Engineer: The target is a carrier domain-containing protein from Bacteroidota, and the site mixes hydrophobic helix surface with acidic side chains and a polar loop. How does an antibody Fv cover the greasy parts while giving the charged and polar groups suitable partners?

The target sequence is: MQLEEVLENVKTVIDNSIGFPAKDIELEQTLFDELGIDSIDLVDILFELEHLYGIELKISDIESQARERLGDQPYEIDGVITPEGLKVISEFMTEVNPEKFVEGLTVHQLVQLFTVHSLCKIVLYRIDEEANKT

The starting Fv is: VH: DVQLKQSGPGLVQPSQSLSITCTVSGFSLTSYNVHWVRQSPGKGLEWLGVIFDDGSTEYNAAFISRLTISKDNSKSQVFFKMNSLQANDTGIYYCGRDNGSPEIVYWGQGTSVTVSS VL: DIQMTQTTSSLSASLGDRVTISCRASQDILEFLNWYQQKPDGTVKLLIYYSDRLRSGVPSRFSGSGSGTDYSLTISNLEQEDIATYFCQQSLVFPLTFGGGTKLEIK

Modelled complex:
């Protein structure tokens, strides 16, 4: 499954959920600020994507790869992303303005930075995980 | 050490205003958000509102018409003012700091408020 | 508003027991669920955030689990100092909302 295929499905799900026209959705748009998605909309969007692909999605999945790269080093402490965690997550979330990865950023605040591209990456990660189960 | 210390009245007459000051230490109000929560015998814990690091606020819609949260960053003080108190506003009022996410990590000691005629 | 329900308001257990406290949300809250301990003197502490993450300094006998609408707090090997009321709280959307609390007593 490639990004372009996932993007088209993600655009459709967002359009169906909030009425934002799929043709006007771009990868770099933030879910909350630019598309106006609220937390309830996000729940609905994740549910529809789970149904479409037959997978389980969690917001924390974007962090799972960062945790894997860090090994025994902590990614976050009491909800606050560590300096090592910020370095790693910023390398995965290349779609986000690097100035947003400030010291003291929390795991909740990271969700506020999510773009359409971030959502696509979460979906692709889980599709890849399911494909590698043998 | 992060601390939140509360002051304010213990007894308030009906229709009067409640004012509580939350004085913080161990952190800057320009870097963290402060929440207000009350606990009442009939309704348990209720979130009342938050003042953010940048000074903006969010209020529980049930209280927005009579509640004001403000702060003085230089004095490390957060101010809670609620007007038109009635008997069902009796309870313990807490301030609390989050970590940039809406889990309240550090809690004040609470201010016991009784509204009586 | 998201309603949080703790159907058990009071619970008695013996020292050393395993105790589970349940919390249900009125809708999916994507694991944005916190647990607080309120001691009899009124002091409140965050125990668990994001459903299953233990705050620094909280004993490892506390654990959280759940997803979607159903969450639980488990205390293994119950100790005297665990006498308290336990509250769940959703942090997905404002207004933040709390469960009604579960008072834990040692018999």
């Amino acid at each position: 499954m490639q990004l372009e295929e996932v993007l088209e499905n993600v655009k459709t799900v967002i359009d169906n959920s909030i009425g934002f026209p799929a043709k006007d959705i771009e990868l770099e748009q933030t879910l909350f600020d630019e598309l106006g998605i609220d937390s309830i909309d996000l729940v609905d969007i994740l549910f529809e994507l789970e149904h479409l692909y037959g997978i389980e999605l969690k917001i924390s999945d974007i962090e799972s790869q960062a945790r894997e790269r860090l090994g025994d080093q902590p990614y976050e402490i009491d909800g606050v992303i560590t300096p090592e965690g910020l370095k790693v997550i910023s390398e995965f979330m290349t779609e986000v303005n690097p100035e947003k990865f400030v010291e003291g950023l929390t795991v909740h605040q990271l969700v506020q930075l999510f773009t359409v591209h971030s959502l696509c990456k979460i979906v692709l990660y889980r599709i890849d995980e399911e494909a590698n189960k043998t | 050490d992060v601390q939140l210390k509360q002051s304010g009245p213990g007894l308030v007459q009906p229709s009067q205003s409640l004012s509580i000051t939350c004085t913080v230490s161990g952190f800057s109000l320009t870097s963290y958000n402060v929440h207000w929560v009350r606990q009442s015998p009939g309704k348990g814990l209720e979130w009342l509102g938050v003042i953010f690091d940048d000074g903006s606020t969010e209020y529980n819609a049930a209280f927005i018409s009579r509640l004001t949260i403000s702060k003085d960053n230089s004095k490390s003080q957060v101010f809670f003012k609620m007007n038109s108190l009635q008997a069902n506003d009796t309870g313990i009022y807490y301030c609390g700091r989050d970590n940039g996410s809406p889990e309240i990590v550090y809690w004040g000691q609470g201010t016991s408020v009784t509204v009586s005629s | 508003d998201i309603q949080m329900t703790q159907t058990t308001s009071s619970l008695s257990a013996s020292l050393g027991d395993r105790v589970t406290i349940s919390c249900r949300a009125s809708q999916d809250i994507l694991e944005f669920l916190n647990w607080y301990q309120q001691k009899p003197d009124g002091t409140v502490k965050l125990l668990i955030y994001y459903s299953d993450r233990l705050r620094s300094g909280v004993p490892s006998r506390f654990s959280g689990s759940g997803s979607g609408t159903d969450y639980s707090l488990t205390i293994s090997n119950l100790e005297q100092e665990d006498i308290a009321t336990y509250f769940c709280q959703q942090s997905l959307v404002f207004p933040l909302t709390f469960g009604g609390g579960t008072k834990l007593e040692i018999k």

Analyst: Every structure and binding outcome here is computed by a prediction model, with nothing measured. HC and LC mark the antibody's heavy and light chains, and numbering runs sequentially along each chain.

Engineer: Begin with LC F32W. This CDR-L1 phenylalanine rests against target I59 and H108.

Analyst: The design comes out ahead in the prediction and becomes the baseline. Tryptophan keeps H108 but gives up I59. Its broader ring may cover the histidine better, though the contacts alone don't explain the gain.

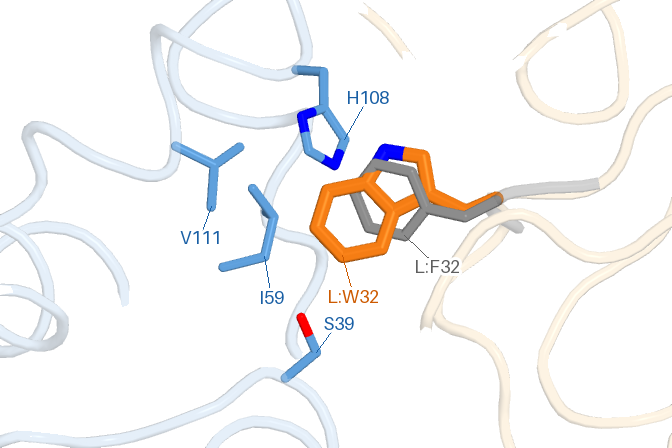
LC F32W near target I59, H108 and V111, with the old side chain gray, the new one orange and target residues blue. Only one of the repeated predictions is pictured each time, with dashes for its possible hydrogen bonds; the discussion ignores those that don't recur across predictions.

Engineer: What about HC E103H, in CDR-H3? The glutamate has no consistent contact with the target.

Analyst: It is predicted to bind far more weakly, and the complex has no reliable modelled arrangement. No lost contact accounts for that. The glutamate might support the antibody's own loop structure.

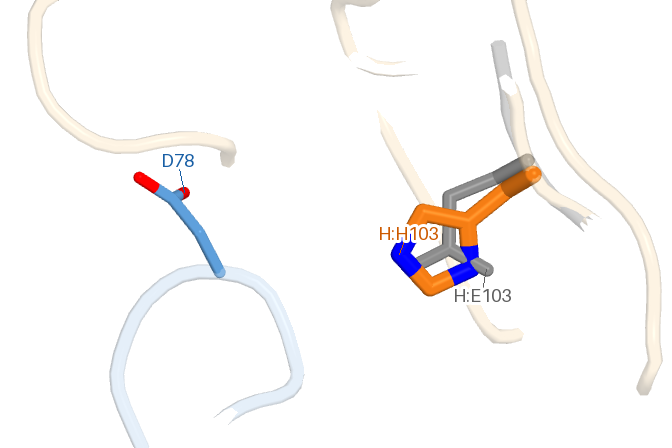
HC E103H, shown with target D78.

Engineer: In the same loop, HC S101 hydrogen-bonds to target T106 and lies against H108. How does S101I fare?

Analyst: Predicted affinity falls sharply, and the Fv's placement becomes uncertain. Isoleucine removes the hydroxyl and adds branched bulk, either of which could disturb a close polar fit.

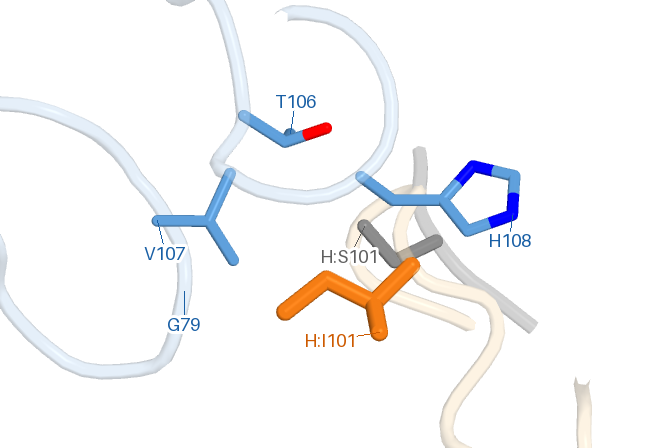
HC S101I overlaid on the earlier pose, with target T106, V107 and H108.

Engineer: LC L92, in CDR-L3, touches target S39 and hydrogen-bonds to it through the backbone. What does L92R do?

Analyst: It is predicted to be very harmful, leaving no trustworthy docking. Arginine could make the same backbone bond, so I suspect its long, charged side chain suits the spot near target I40 and V43 poorly.

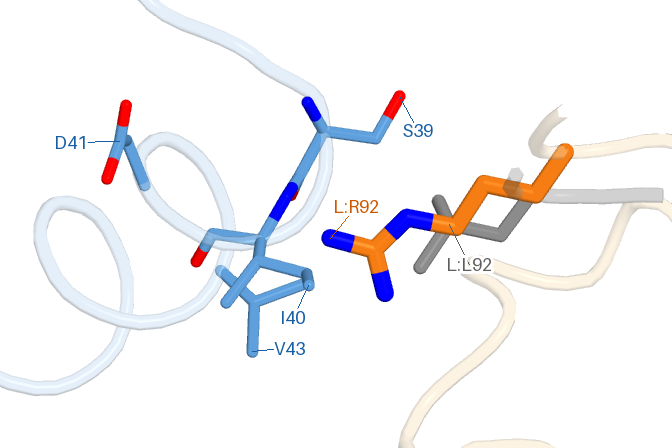
LC L92R beside target S39, I40, D41 and V43.

Engineer: LC R53, in CDR-L2, forms salt bridges with target E63 and E76, but also sits near the like charge of target R67. What happens with R53L?

Analyst: That design comes out far behind in the prediction, with no settled binding mode. Leucine removes any repulsion from R67, but the attraction to the glutamates probably matters more.

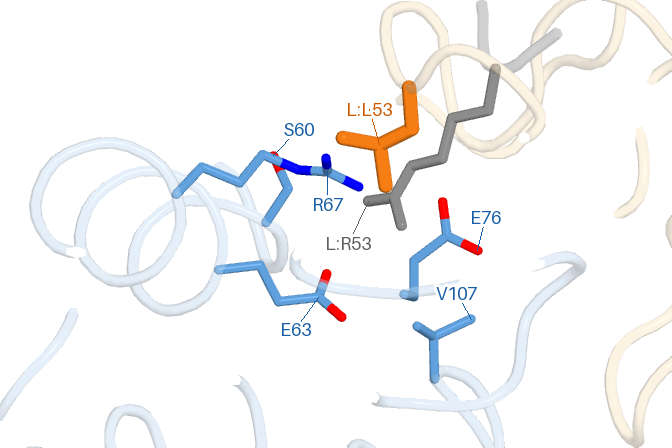
LC R53L among target E63, R67 and E76.

Engineer: Take HC E103K/LC L92Q together. The glutamate has no lasting target partner, and the leucine meets target S39.

Analyst: Predicted affinity drops steeply, and the model cannot place the Fv reliably. Both positions have already proved sensitive in the predictions, so the charge reversal, the polar glutamine or both could be responsible.

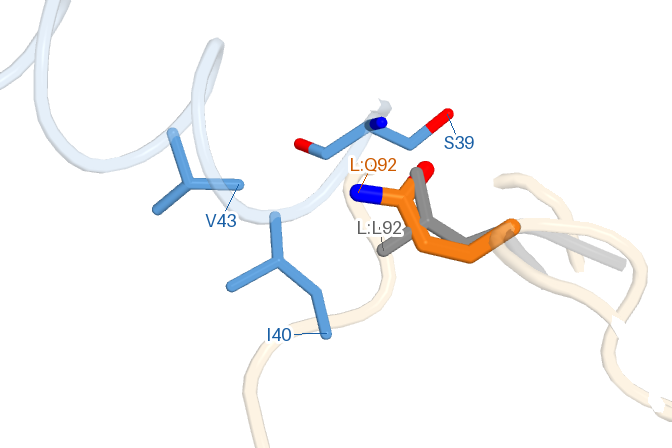
The LC L92Q edit, with target S39, I40 and V43.

Engineer: And LC Y49K/Y50L? Framework Y49 lies across target E76, D78 and G79, hydrogen-bonding to E76 and the backbone of the latter two. Y50, in CDR-L2, touches target S60.

Analyst: The pair is predicted to bind much more weakly, with the geometry left in doubt. Lysine might seem a match for an acidic loop, but it cannot reproduce tyrosine's flat ring and hydroxyl. Losing Y49 is a plausible cause, although Y50L may contribute too.

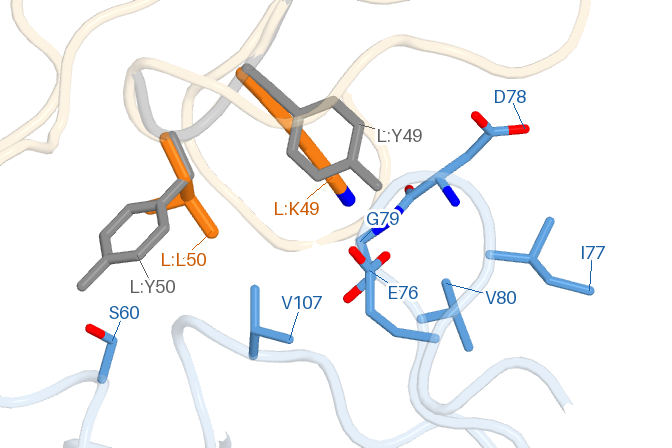
LC Y49K/Y50L overlaid on the earlier pose, with target S60, E76, D78 and G79.

Engineer: HC G100, in CDR-H3, only grazes target T106 and Q109 in this baseline. What about G100F?

Analyst: It is predicted to be strongly harmful, and no dependable complex emerges. Glycine permits close approach and unusual backbone angles, and phenylalanine may take away either.

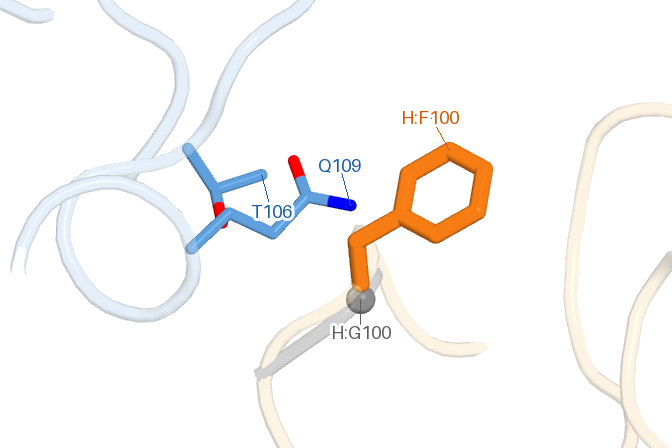
HC G100F near target T106 and Q109.

Engineer: Consider HC S101T/LC Q27V. The serine bonds to target T106 and contacts H108, while the CDR-L1 glutamine just brushes target I40.

Analyst: This lands far behind in the prediction, without a credible pose. Threonine keeps a hydroxyl, so its extra methyl may crowd the site, which would fit the isoleucine result. Q27V prevents a firm attribution.

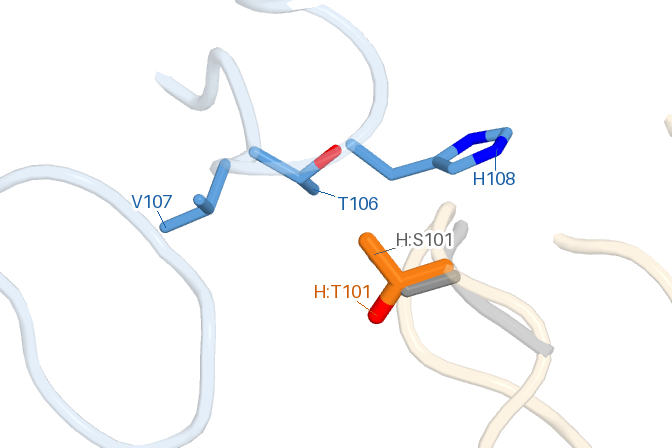
HC S101T beside target T106, V107 and H108.

Engineer: Back to LC R53 and its salt bridges with target E63 and E76. How does R53Y compare?

Analyst: Predicted affinity falls a long way, and the docking is unresolved. Tyrosine can donate a hydrogen bond but, like leucine, is neutral, which points to a need for positive charge.

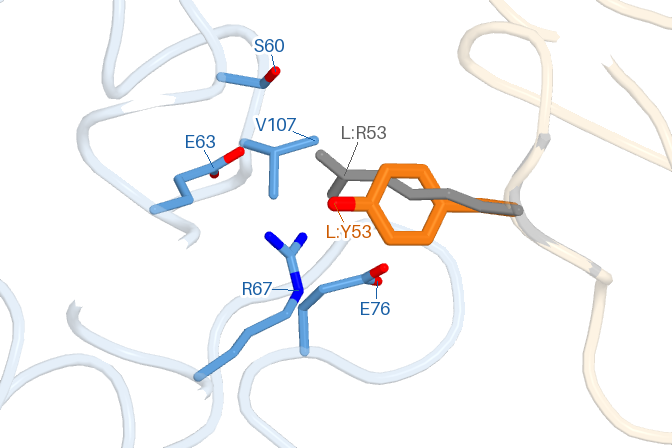
LC R53Y overlaid on the earlier pose, with target E63, R67 and E76.

Engineer: LC R55, also in CDR-L2, presses against target D78 and forms a salt bridge with it. What does R55S give?

Analyst: A design predicted to bind far more weakly, with no well-defined placement. Serine is short and uncharged, so it probably leaves the aspartate without a counter-charge.

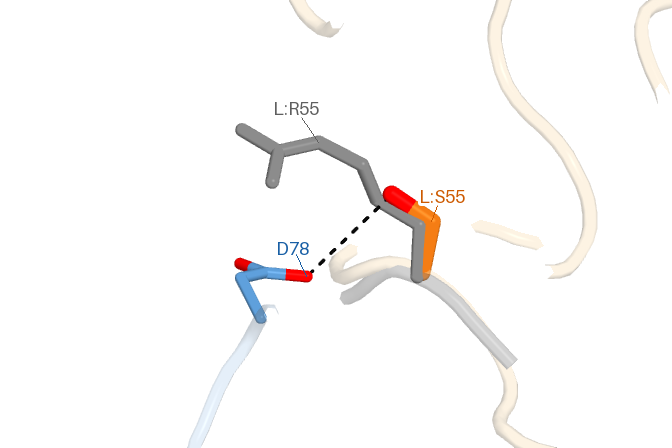
LC R55S, shown with target D78.

Engineer: What of LC D28K/R55K? The CDR-L1 aspartate sits against target V43, and the arginine pairs with target D78.

Analyst: Predicted affinity rises, and both edits enter the baseline. K28 forms a salt bridge with target E50, K55 only skims D78, and HC N99 picks up contact with target V80. Reversing the charge near E50 is an appealing explanation, but neither edit appears alone. Unlike serine, lysine keeps a positive charge near D78.

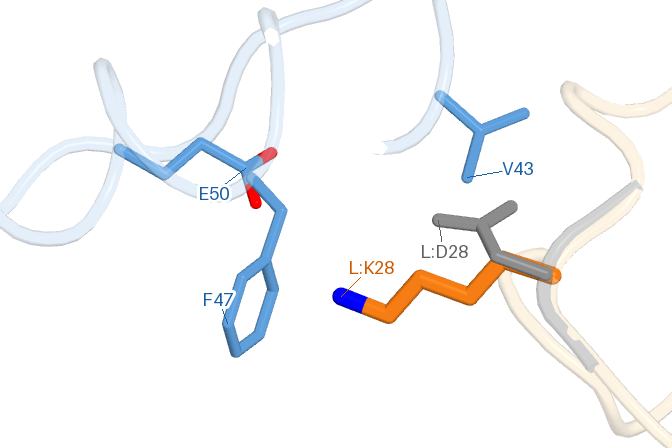
LC D28K with target V43, F47 and E50.

Engineer: HC V105, in CDR-H3, makes no regular contact with the target. What happens with V105H?

Analyst: It comes out far ahead in the prediction and is carried forward. Histidine lies against target D78 and hydrogen-bonds to its backbone, probably because it has the reach and polar nitrogens that valine lacks.

The surroundings shift too. HC S101 now packs against target T106, LC W32 against V111 and LC Y50 against G79. Meanwhile LC L30 leaves target L46, and LC Y50 leaves S60. Some of the benefit may come from this reseating.

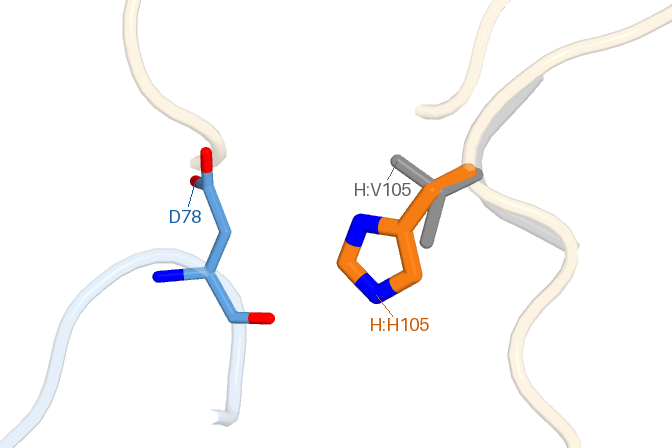
HC V105H beside target D78.

Engineer: LC S91, in CDR-L3, hydrogen-bonds through its backbone to target H108. How about S91K?

Analyst: It is predicted to be very harmful. Lysine finds no stable target partner, and the H108 bond disappears. HC G100 also loses its backbone bond to target Q109, and HC S101 loses its hold on T106. The longer side chain may push the neighbouring CDR-H3 out of position.

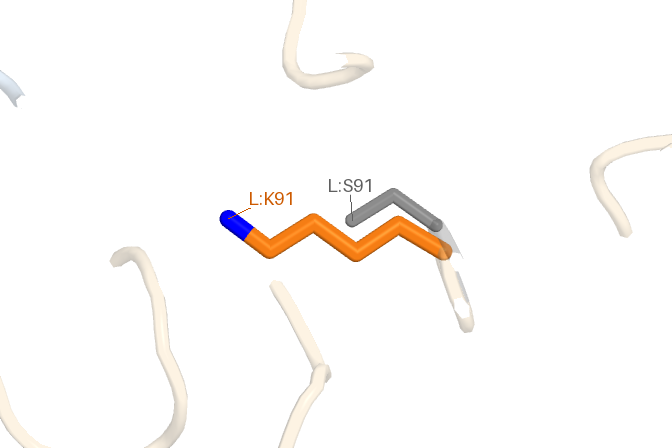
A close-up of LC S91K, with no target residue near enough to draw.

Engineer: HC S101 now both bonds to and packs against target T106, besides touching H108. What does S101E do?

Analyst: Predicted affinity falls heavily. Glutamate keeps contact with H108 but loses T106. HC E103 gains a hydrogen bond to target H108, yet the backbone bonds from HC G100 to Q109 and LC S91 to H108 vanish, as does LC Y50's contact with G79. Every replacement here is larger than serine, so limited room is a consistent explanation.

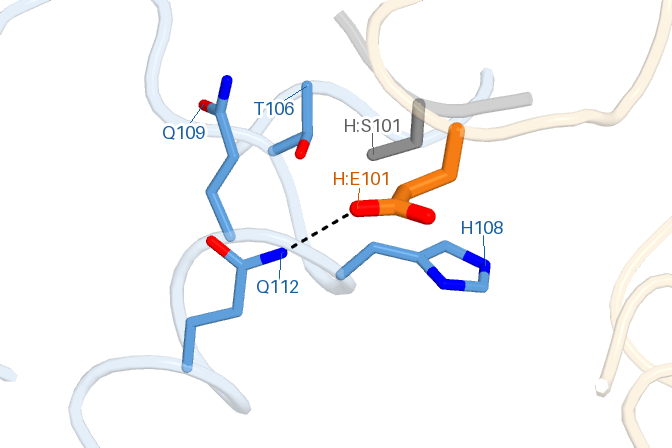
HC S101E near target T106, H108 and Q109.

Engineer: And LC R53K, where the arginine still bridges target E63 and E76 near R67?

Analyst: It is predicted to be harmless, about level with the baseline, which keeps arginine. Lysine holds the E63 salt bridge, drops the one to E76 and remains near R67. Set beside leucine and tyrosine, this suggests that charge matters more than arginine's particular shape.

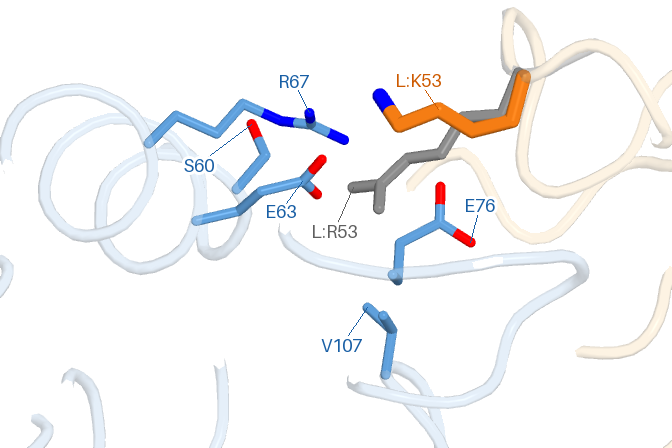
LC R53K among target E63, R67 and E76.

Engineer: LC L54, in CDR-L2, has only glancing contact with target D78. What about L54S?

Analyst: Predicted affinity is essentially unchanged, so leucine stays. Serine is just as marginal to D78, suggesting that this side chain contributes little to the interface.

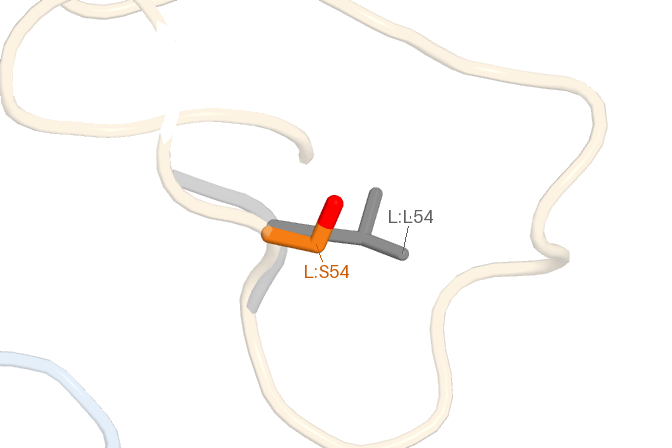
A close-up of LC L54S, with no target residue near enough to draw.

Engineer: Which design is best overall?

Analyst: The one carrying HC V105H and LC D28K/F32W/R55K. It is predicted to bind far more tightly than the start, with a confidently modelled interface. In that structure LC K55 forms a salt bridge with target D78, while the LC K28 bridge to E50 is absent, so that pairing remains uncertain.

Its sequence is: VH: DVQLKQSGPGLVQPSQSLSITCTVSGFSLTSYNVHWVRQSPGKGLEWLGVIFDDGSTEYNAAFISRLTISKDNSKSQVFFKMNSLQANDTGIYYCGRDNGSPEIHYWGQGTSVTVSS VL: DIQMTQTTSSLSASLGDRVTISCRASQKILEWLNWYQQKPDGTVKLLIYYSDRLKSGVPSRFSGSGSGTDYSLTISNLEQEDIATYFCQQSLVFPLTFGGGTKLEIK

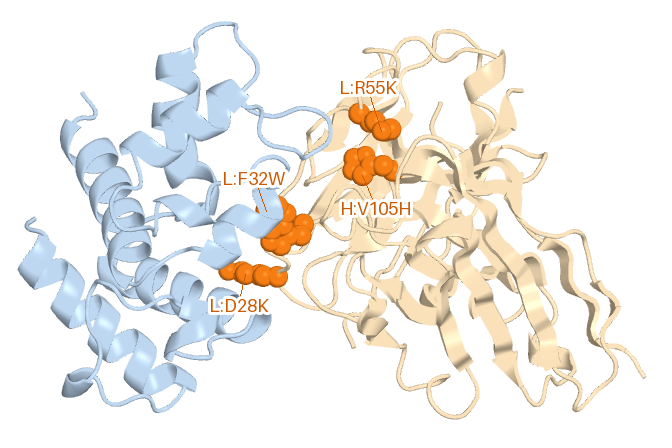
The whole final complex, with the target pale blue, the binder pale orange and side chains that differ from the start as orange spheres.

Engineer: So what does this target want from a binder?

Analyst: The predictions favor close attention to the target loop from E76 to V80. LC Y49 supplies a ring and hydrogen bonds there, while HC H105, HC N99 and LC S56 hydrogen-bond to D78. They also favor long, positive side chains at LC 53, facing target E63 and E76, and at LC 55, facing D78.

Around target T106 to Q109, they favor small residues: glycine at HC 100 and serine at HC 101 and LC 91. Tryptophan at LC 32 covers target I59, H108 and V111 in the best design, and LC L30, L92 and V93 give hydrophobic cover to the helix around target I40 and V43.

The predictions argue against enlarging those small residues, neutralizing LC 53 or 55, putting arginine at LC 92 or replacing the LC Y49/Y50 pair together. HC E103 also appears worth keeping, even without a steady target contact.